# Fitting an antibody to a DUF1330 protein, mutation by mutation

A surface that mixes acidic and basic side chains with aromatic rings and glycine-containing loops is an awkward thing to cover. Every polar group a binder buries gives up water and needs a new partner, and a charge that suits one residue may repel its neighbor. That is the problem posed by this site on a bacterial DUF1330 domain-containing protein.

The target sequence, which may be one domain of the protein: MDTFFWREAAPGFHYPPMPAYIIARVQVRDWERYREYTKRTPAAIEKFGGRFIVRGGETITLEGPTEPDRLVIIEFPSLDEAKAFYHSEEYSEAKKFREGAATGQFLAVEGWSG

The starting antibody Fv: VH: QVQLQESGPGLVKPSETLSLTCTVSGFSVSDHHLHWVRQAPGKGLEWLGVITNKRDTLYNTPFTSRLTISVDTSKNQFSLKLSSVTAADTAVYYCARAANGSLAHWGQGTLVTVSS VL: EIVLTQSPDFQSVTPKEKVTITCRASQSIMTYLHWYQQKPDQSPKLLIKHTSTLQSGIPSRFSGSGSGTDFTLTINSLEAEDAATYYCQQSDFDFYTFGQGTKLEIK

Folding the sequences together gives this model.
Amino acid sequence: MDTFFWREAAPGFHYPPMPAYIIARVQVRDWERYREYTKRTPAAIEKFGGRFIVRGGETITLEGPTEPDRLVIIEFPSLDEAKAFYHSEEYSEAKKFREGAATGQFLAVEGWSG
Amino acid sequence: QVQLQESGPGLVKPSETLSLTCTVSGFSVSDHHLHWVRQAPGKGLEWLGVITNKRDTLYNTPFTSRLTISVDTSKNQFSLKLSSVTAADTAVYYCARAANGSLAHWGQGTLVTVSS
Amino acid sequence: EIVLTQSPDFQSVTPKEKVTITCRASQSIMTYLHWYQQKPDQSPKLLIKHTSTLQSGIPSRFSGSGSGTDFTLTINSLEAEDAATYYCQQSDFDFYTFGQGTKLEIK
Repeated sequence: MDTFFWREAAPGFHYPPMPAYIIARVQVRDWERYREYTKRTPAAIEKFGGRFIVRGGETITLEGPTEPDRLVIIEFPSLDEAKAFYHSEEYSEAKKFREGAATGQFLAVEGWSG
Repeated sequence: QVQLQESGPGLVKPSETLSLTCTVSGFSVSDHHLHWVRQAPGKGLEWLGVITNKRDTLYNTPFTSRLTISVDTSKNQFSLKLSSVTAADTAVYYCARAANGSLAHWGQGTLVTVSS
Repeated sequence: EIVLTQSPDFQSVTPKEKVTITCRASQSIMTYLHWYQQKPDQSPKLLIKHTSTLQSGIPSRFSGSGSGTDFTLTINSLEAEDAATYYCQQSDFDFYTFGQGTKLEIK
């Protein structure tokens, strides 16, 4: 049981794990193969309590160089769940369909509560 | 406000290319994912494809060899070309704009008949 | 391909009745399921997005529920103007699909 303690919180108070996010920046080269990957990821994500909050939506660059990649953001109940999803057998099977079809950067990051 | 309007020939001969244009107002074609959907007479809705605001195109599997979706930003329009048409391609064609997976804005639709 | 199967294909209904239409997906689409109403010679109209979120301007007698593979559109206290064809559509996958449609007619 993790105990997070800062100056506004009483001693011994337990906080729930912060939500966490997988953020993916993806360049898709073969959409037919990539489609086979995207058909399989929802079930794997759901198993670990995740949900899509961004899935290739319209991306408008407001400042800086134009964002060239497809953006995906998936929320998980905790950083541990996000990491467990990524290393799971279910996701590892889905990921095989992404090989050769897309490249990308995948980050897991802890959310901000407030 | 947000509006989409299809235009193009209502009659196309078999084996030729069906070509439609969607003219939009109230938004820029550069900022949104833009879709084509069709409906054969008496039948259900059939998704054809999308062009993303990054110009990636995704086409429904039966149409991958025949469908081209493109954008003309100077005219604020996007277009559909469907090659090698047959009578099975007779339908009302709709352009639409999605937001987070739902199609909230649709054109009026235009009937295209494929006939000799 | 994700297939959406609606039930029933057709239903004759009486005003004031509760109407339930189902949509079943061939694989999990989580909550990425949307409902449309289409009247003759009109474009489809978005009713409900993301399973249960009512689109602005749609009467509260319409509601949606479900997750995973099984989804329901409910019309509480049907009105005559609700005679139409209803479609579900999935967006959990980058390739969209529609259900085959459910036609409601007034008795």

The prefixes H: and L: mark the antibody's heavy and light chains, and residues without a prefix belong to the target. Numbering runs sequentially along each chain. Every structure here is computed, and every verdict on binding comes from a prediction rather than a measurement. Each design mutates the running best, initially the starting antibody, and replaces it only if predicted to be beneficial.

## 1. L:Tyr32Arg

A tyrosine in CDR-L1 becomes a positively charged arginine. The starting antibody cannot be placed reliably on the target, so the tyrosine's contacts are unknown.

The mutation is predicted to be deleterious. The mutant's placement is also uncertain, leaving no contacts to explain why.

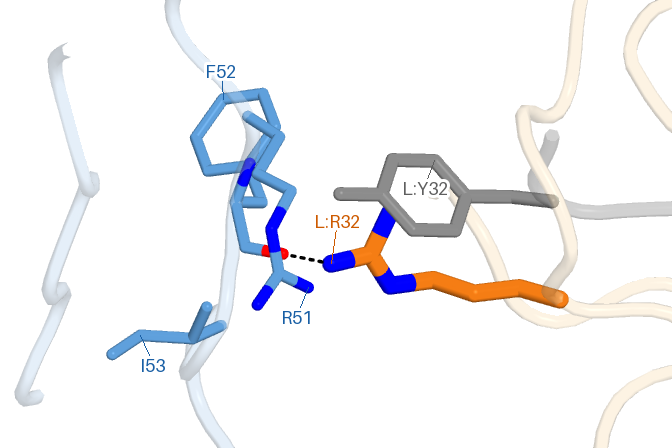
L:Tyr32Arg with Arg51, Phe52 and Ile53, showing the old side chain in gray, the new one in orange and target residues in blue. Each close-up shows one of several predicted models, with close polar atoms joined by dashes; the description keeps to bonds found in a majority of the models.

## 2. H:His33Leu

In CDR-H1, a histidine with no established partners gives way to leucine, exchanging a polar ring for a branched hydrocarbon.

This design is predicted to be deleterious. Leucine's side chain cannot form hydrogen bonds, but without a trustworthy pose that explanation is only a guess.

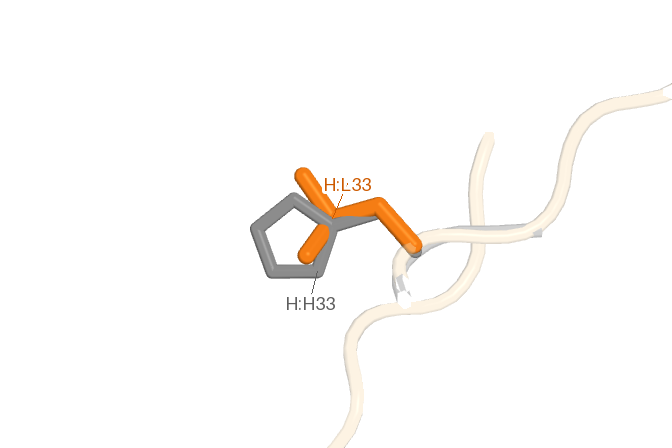
H:His33Leu, with the old binder laid onto the new pose and no target residue close enough to draw.

## 3. H:His33Pro

The same histidine, its contacts still unknown, now becomes proline.

Proline, too, is predicted to be deleterious, and the pose remains unresolved. It restricts the backbone and, like leucine, removes the polar ring, so the two results may reflect a need for something histidine supplies.

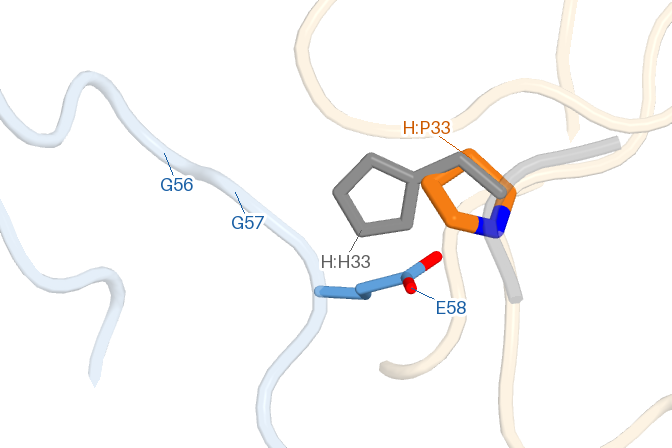
H:His33Pro with Gly56, Gly57 and Glu58.

## 4. H:Asp56Thr

Threonine replaces an aspartate in CDR-H2, removing a negative charge whose surroundings cannot yet be read.

The prediction is deleterious, and the starting antibody remains the running best. Neither version has a dependable pose from which to draw a reason.

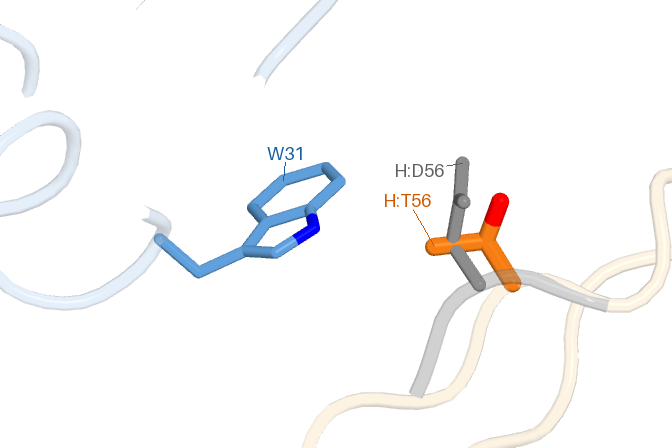
H:Asp56Thr with Trp31.

## 5. H:Gly101Tyr

A CDR-H3 glycine, again without assignable contacts, acquires a large aromatic side chain.

The change is predicted to be beneficial and becomes the running best. There is now a credible pose, in which H:Tyr101 lies against Arg55 and Gly57 and hydrogen-bonds to the backbone of both. Glycine leaves the target's main chain accessible, so tyrosine probably suits this spot by offering a flat face together with a polar tip.

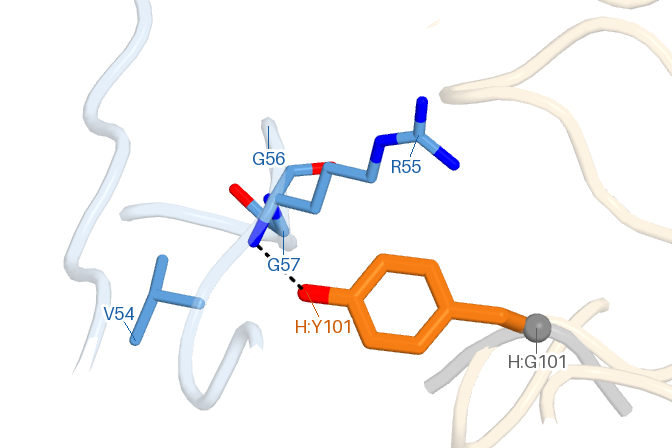
H:Gly101Tyr with Val54, Arg55, Gly56 and Gly57.

## 6. L:Phe93Val

In CDR-L3, L:Phe93 nestles among Trp31, Tyr34, Thr38, Arg55, Arg70 and Val72. This design shrinks it to valine.

The effect is predicted to be neutral, so phenylalanine stays. Valine retains contact with Trp31, Thr38 and Arg70, while L:Gln27 newly meets Lys39. Either that gain compensates or the ring's extra reach contributes less than it appears to.

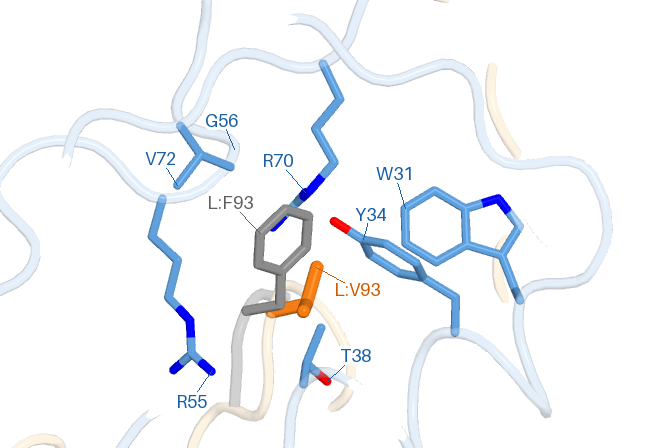
L:Phe93Val with Trp31, Tyr34, Thr38, Arg55, Arg70 and Val72.

## 7. H:Tyr59Trp

H:Tyr59, in CDR-H2, has no consistent contact with the target. Tryptophan gives it a larger ring system.

This mutation is predicted to be neutral and is not carried forward. H:Trp59 hydrogen-bonds to Arg35, but through its own backbone, which suggests that the larger side chain finds little to do.

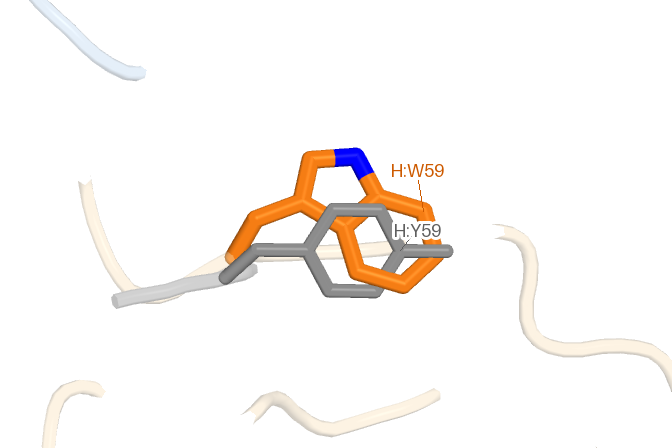
H:Tyr59Trp, with no target residue near enough to draw.

## 8. H:Thr57Lys and H:Leu58Ile

Two CDR-H2 neighbors change together. H:Thr57 only grazes Trp31, while H:Leu58 rests against it.

The pair is predicted to be beneficial, and both enter the running best. Locally little changes: lysine still grazes Trp31, and isoleucine takes over the packing. Farther away, H:Lys54 gains a hydrogen bond to the Thr59 backbone and L:Asp94 meets Trp31. L:Ser28 loses its hydrogen bond to Glu46, and L:Met30 leaves Glu46 and Phe52. The benefit may come from a shift in how the antibody sits, and neither mutation can be credited alone.

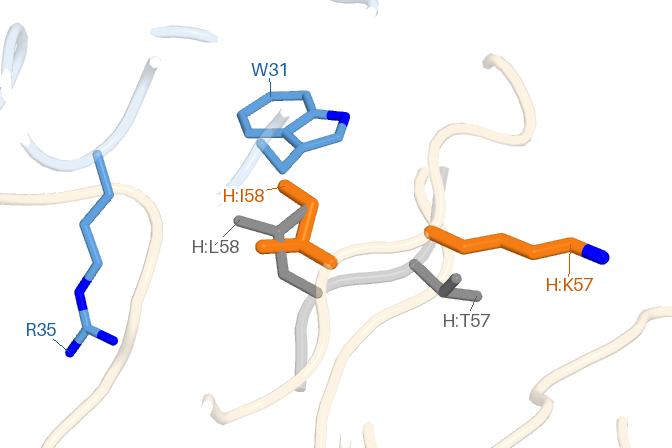
H:Thr57Lys and H:Leu58Ile with Trp31 and Arg35.

## 9. L:Phe95Lys

The ring of L:Phe95, in CDR-L3, lies against Trp31 and Arg35. Lysine substitutes a flexible, positively charged chain.

The swap is predicted to be deleterious. Lysine forms a salt bridge with Glu32 and still touches Arg35, but it loses Trp31 and brings its charge close to the arginine's. An aromatic ring can pair favorably with both tryptophan and arginine, and the salt bridge apparently cannot make up for it.

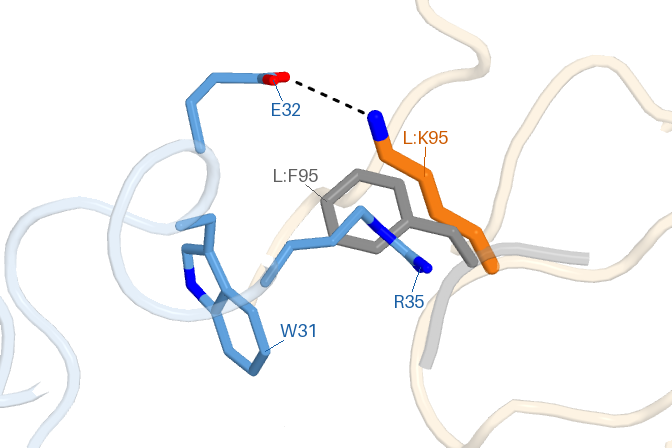
L:Phe95Lys with Trp31, Glu32 and Arg35.

## 10. H:His33Lys and H:Ala98Lys

In the running best, H:His33 hydrogen-bonds to the Gly56 backbone, packs against Glu58 and also bonds to that glutamate through its own backbone. H:Ala98, in CDR-H3, just brushes Glu58. Both become lysine.

Together they are predicted to be strongly deleterious, and the antibody no longer has a reliable pose. Positive charges near a glutamate might seem attractive, but these may crowd a close fit or sacrifice the histidine's hydrogen-bonding geometry. The latter agrees with the leucine and proline results, although the two lysines' effects cannot be separated.

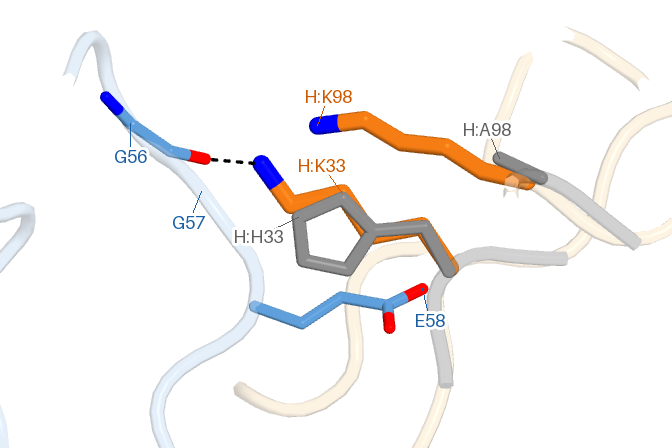
H:His33Lys and H:Ala98Lys with Gly56, Gly57 and Glu58.

## 11. L:Ser28Leu

L:Ser28, in CDR-L1, now makes only glancing contact with Glu46. Its replacement, leucine, is larger and nonpolar.

Leucine is predicted to be beneficial and is carried forward. It has no persistent target contact, however, and H:Tyr101 loses its hydrogen bond to the Arg55 backbone. The contacts do not explain this gain.

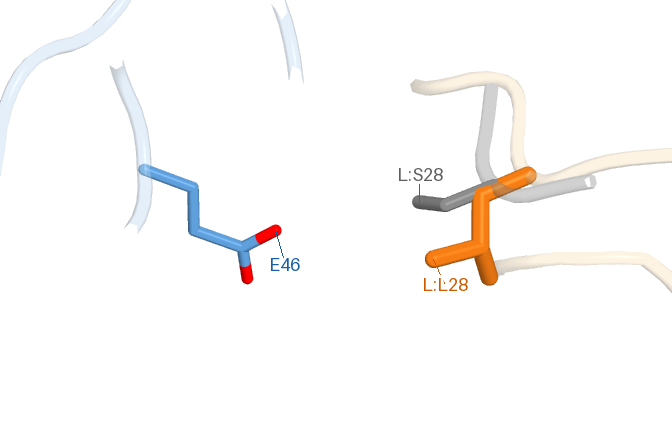
L:Ser28Leu with Glu46.

## 12. L:Tyr32Asp

L:Tyr32 has no regular partner on the target in the running best. Here it becomes a small, negatively charged aspartate.

The result is predicted to be deleterious, despite a new salt bridge to Arg55. H:Tyr101 regains its bond and packing at Arg55, and L:Met30 reaches Pro42. In exchange, H:Tyr101 stops packing against Gly57, H:Thr61 stops packing against Glu32, and the L:Asp92 backbone loses its bond to Arg55. Since arginine also fared poorly here, in the starting antibody, the tyrosine may help support the surrounding loops in a way neither charged residue does.

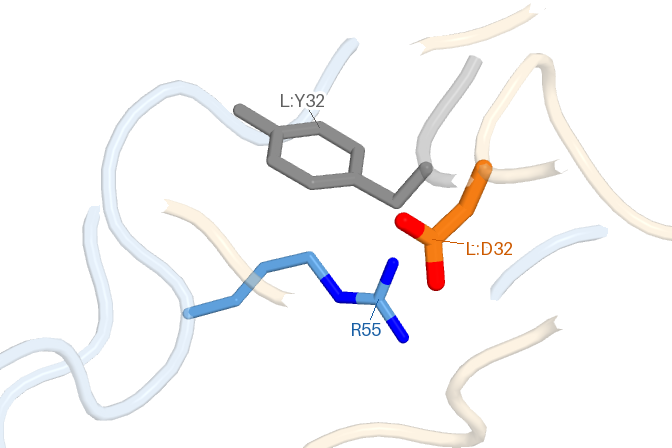
L:Tyr32Asp with Arg55.

## 13. L:Asp92Tyr

L:Asp92, in CDR-L3, holds Arg55 through a hydrogen bond from its own backbone. Tyrosine replaces its carboxylate with an uncharged ring.

Predicted to be beneficial, this design becomes the running best. The backbone bond survives, and the new side chain settles against Pro42. Aromatic faces pack well on proline rings, so the likely gain is added nonpolar contact with the existing bond intact.

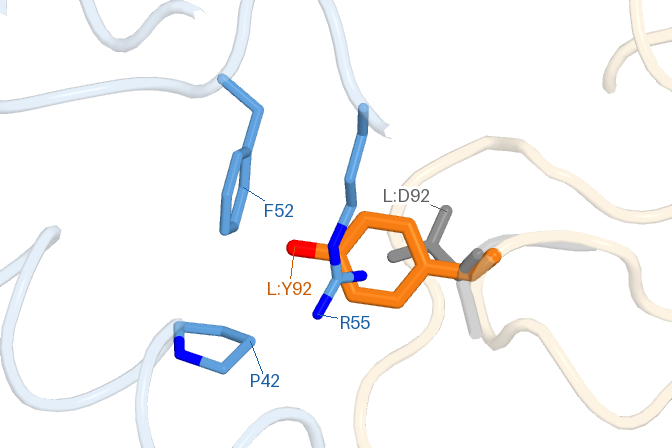
L:Asp92Tyr with Pro42, Phe52 and Arg55.

## 14. L:Tyr92Ile

The new tyrosine, with its Pro42 contact and backbone bond to Arg55, is exchanged for branched, aliphatic isoleucine.

The exchange is predicted to be deleterious. Isoleucine keeps both interactions and adds Phe52, while L:Leu28 reaches Pro42 and Ala43. In the heavy chain, though, H:Thr61 no longer packs against Glu32, and H:Tyr101 switches its hydrogen bond from the Gly57 backbone to that of Arg55. Extra local packing may come at the price of a poorer fit elsewhere.

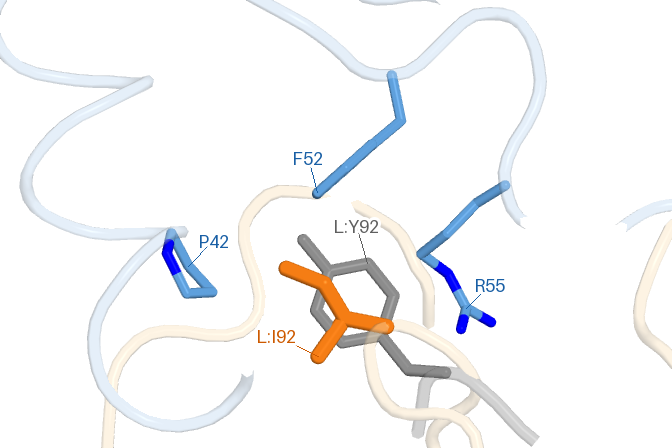
L:Tyr92Ile with Pro42, Phe52 and Arg55.

## 15. L:Tyr92Met

Next, flexible, unbranched methionine replaces the same tyrosine beside Pro42 and Arg55.

It is likewise predicted to be deleterious. Its direct contacts match isoleucine's, and there are new hydrogen bonds from H:Tyr59 to Arg35 and H:Tyr101 to Arg55, plus packing of L:Leu28 against Pro42. But H:Thr61 lets go of Glu32, and L:Phe95 loses Trp31. Hydrophobic character alone seems insufficient to preserve the arrangement that tyrosine supports.

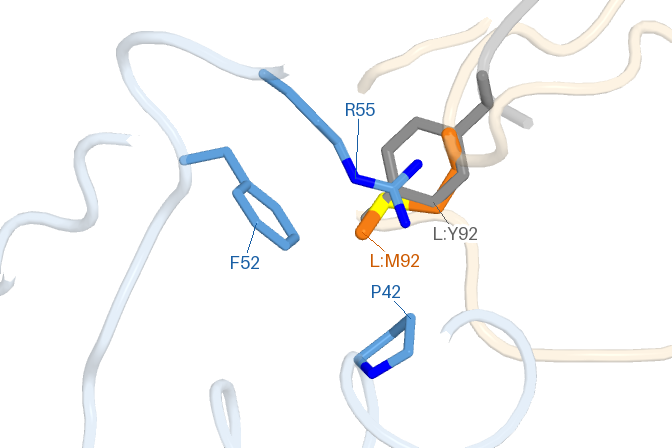
L:Tyr92Met with Pro42, Phe52 and Arg55.

## 16. H:Lys54Ser

From CDR-H2, H:Lys54 stretches along Thr59 and Asp69 and hydrogen-bonds to the Glu67 backbone. Serine is much shorter and uncharged.

The prediction is neutral, and lysine stays. Serine only skims Glu67, Pro68 and Asp69, so the lysine's contacts appear dispensable. Perhaps they only just repay the cost of immobilizing a long, well-hydrated side chain.

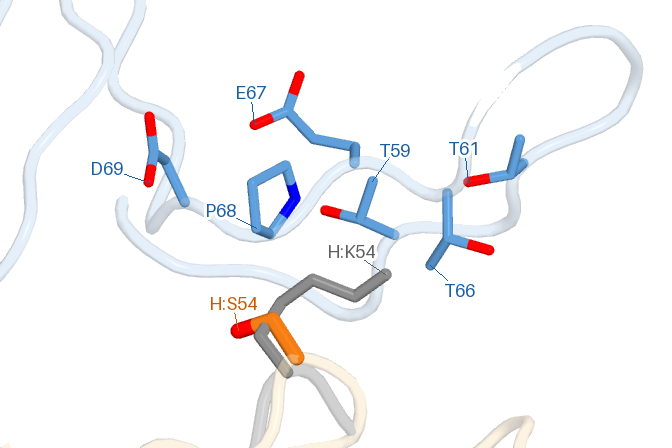
H:Lys54Ser with Thr59, Glu67, Pro68 and Asp69.

## 17. L:Tyr92Lys

This design puts a positive charge where L:Tyr92 meets Pro42 and bonds through its backbone to Arg55.

Lysine is predicted to be strongly deleterious, even though it keeps both interactions and forms a salt bridge with Glu46. H:Thr64 picks up Glu32 and L:Met30 picks up Glu46, but H:Thr61 loses Glu32, and the H:Tyr101 hydrogen bond again moves from Gly57 to Arg55. As with isoleucine and methionine, removing the ring seems to disturb the wider interface. The cost of partly burying a charge could explain the larger penalty.

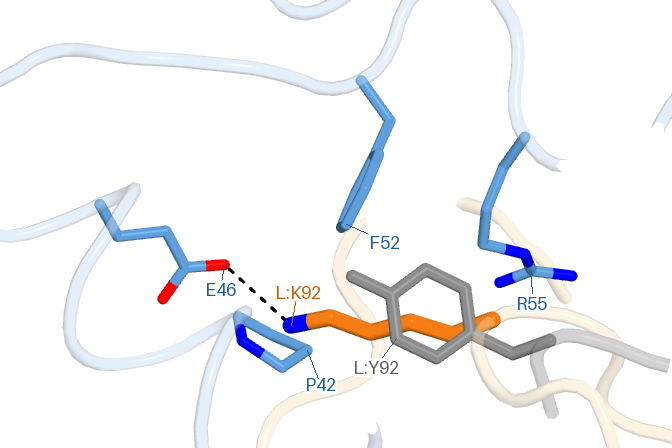
L:Tyr92Lys with Pro42, Glu46, Phe52 and Arg55.

## 18. H:Asp31Thr and L:Phe93Met

Each chain receives one mutation. H:Asp31, in CDR-H1, sits against Ile60, while L:Phe93 by now only brushes Thr38, Lys39 and Arg55.

The combination is predicted to be strongly deleterious. Threonine makes faint contact with Glu58 and Ile60, and methionine lightly touches phenylalanine's former neighbors and Pro42. H:Thr64 gains contact with Glu32, but H:His32 loses its hydrogen bond to Glu58. A loosened CDR-H1 is a plausible cause, although neither mutation is tested alone.

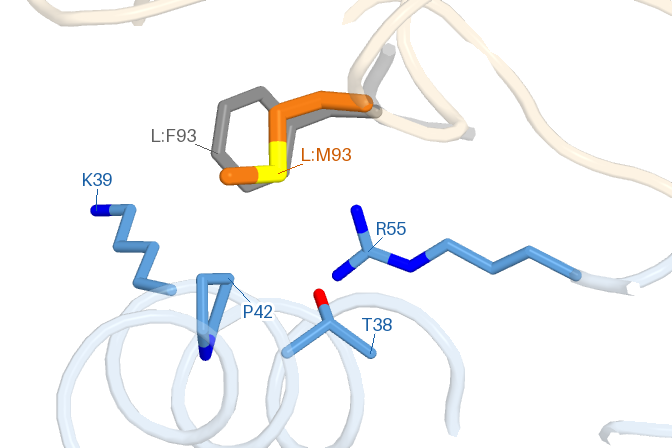
L:Phe93Met with Thr38, Lys39, Pro42 and Arg55.

## The overall best design

Design 13 is the overall best, carrying H:Thr57Lys, H:Leu58Ile, H:Gly101Tyr, L:Ser28Leu and L:Asp92Tyr. It is predicted to be far better than the starting antibody, and its interface is modelled with confidence.

Its sequence: VH: QVQLQESGPGLVKPSETLSLTCTVSGFSVSDHHLHWVRQAPGKGLEWLGVITNKRDKIYNTPFTSRLTISVDTSKNQFSLKLSSVTAADTAVYYCARAANYSLAHWGQGTLVTVSS VL: EIVLTQSPDFQSVTPKEKVTITCRASQLIMTYLHWYQQKPDQSPKLLIKHTSTLQSGIPSRFSGSGSGTDFTLTINSLEAEDAATYYCQQSYFDFYTFGQGTKLEIK

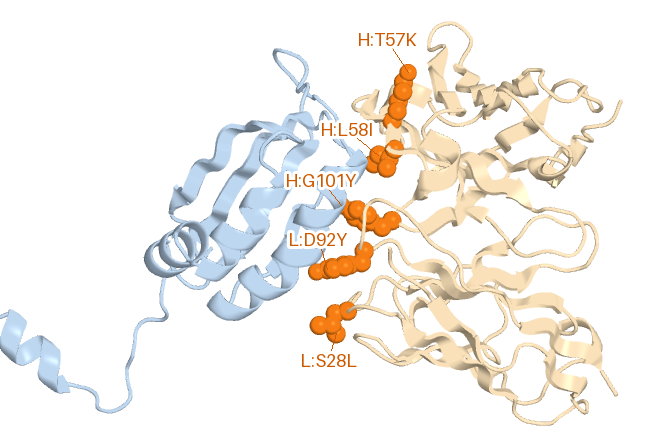
The whole final complex, with the target in pale blue, the binder in pale orange and side chains that differ from the start as orange spheres.

## What this target wants from a binder

The predictions favor hydrogen bonds to the target's backbone from Arg55 to Thr59. H:Tyr101 supplies a ring and a bond at Gly57, H:His33 bonds to Gly56, and H:Asn53 bonds to Thr59. Alongside them, H:His32 and H:His33 hold Glu58, and H:Asp31 meets Ile60. Polar rings look well suited to this stretch, and every design that replaces H:His33 is predicted to be deleterious.

On the helices, the predictions favor aromatic packing: L:Tyr92 against Pro42, and L:Phe95 against Trp31 and Arg35. H:Asp56, H:Ile58 and L:Asp94 also surround Trp31, with L:Asp94 forming a salt bridge to Arg70. The framework residue H:Thr61 bonds to Glu32 and Arg35, and its packing against Glu32 disappears with every tested replacement of L:Tyr92. Leucine is preferred to serine at L:28 for reasons that remain unclear, while H:Lys54Ser, H:Tyr59Trp and L:Phe93Val are tolerated in the backgrounds where they are tried.

The main thing to avoid is trading an aromatic ring for a charge. Lysine at L:92 or L:95 and aspartate at L:32 each form a salt bridge, yet each is predicted to be deleterious. Aliphatic replacements at L:92 also fall short despite touching more of the target. The predictions favor keeping these rings and judging each new contact by what happens to the rest of the interface.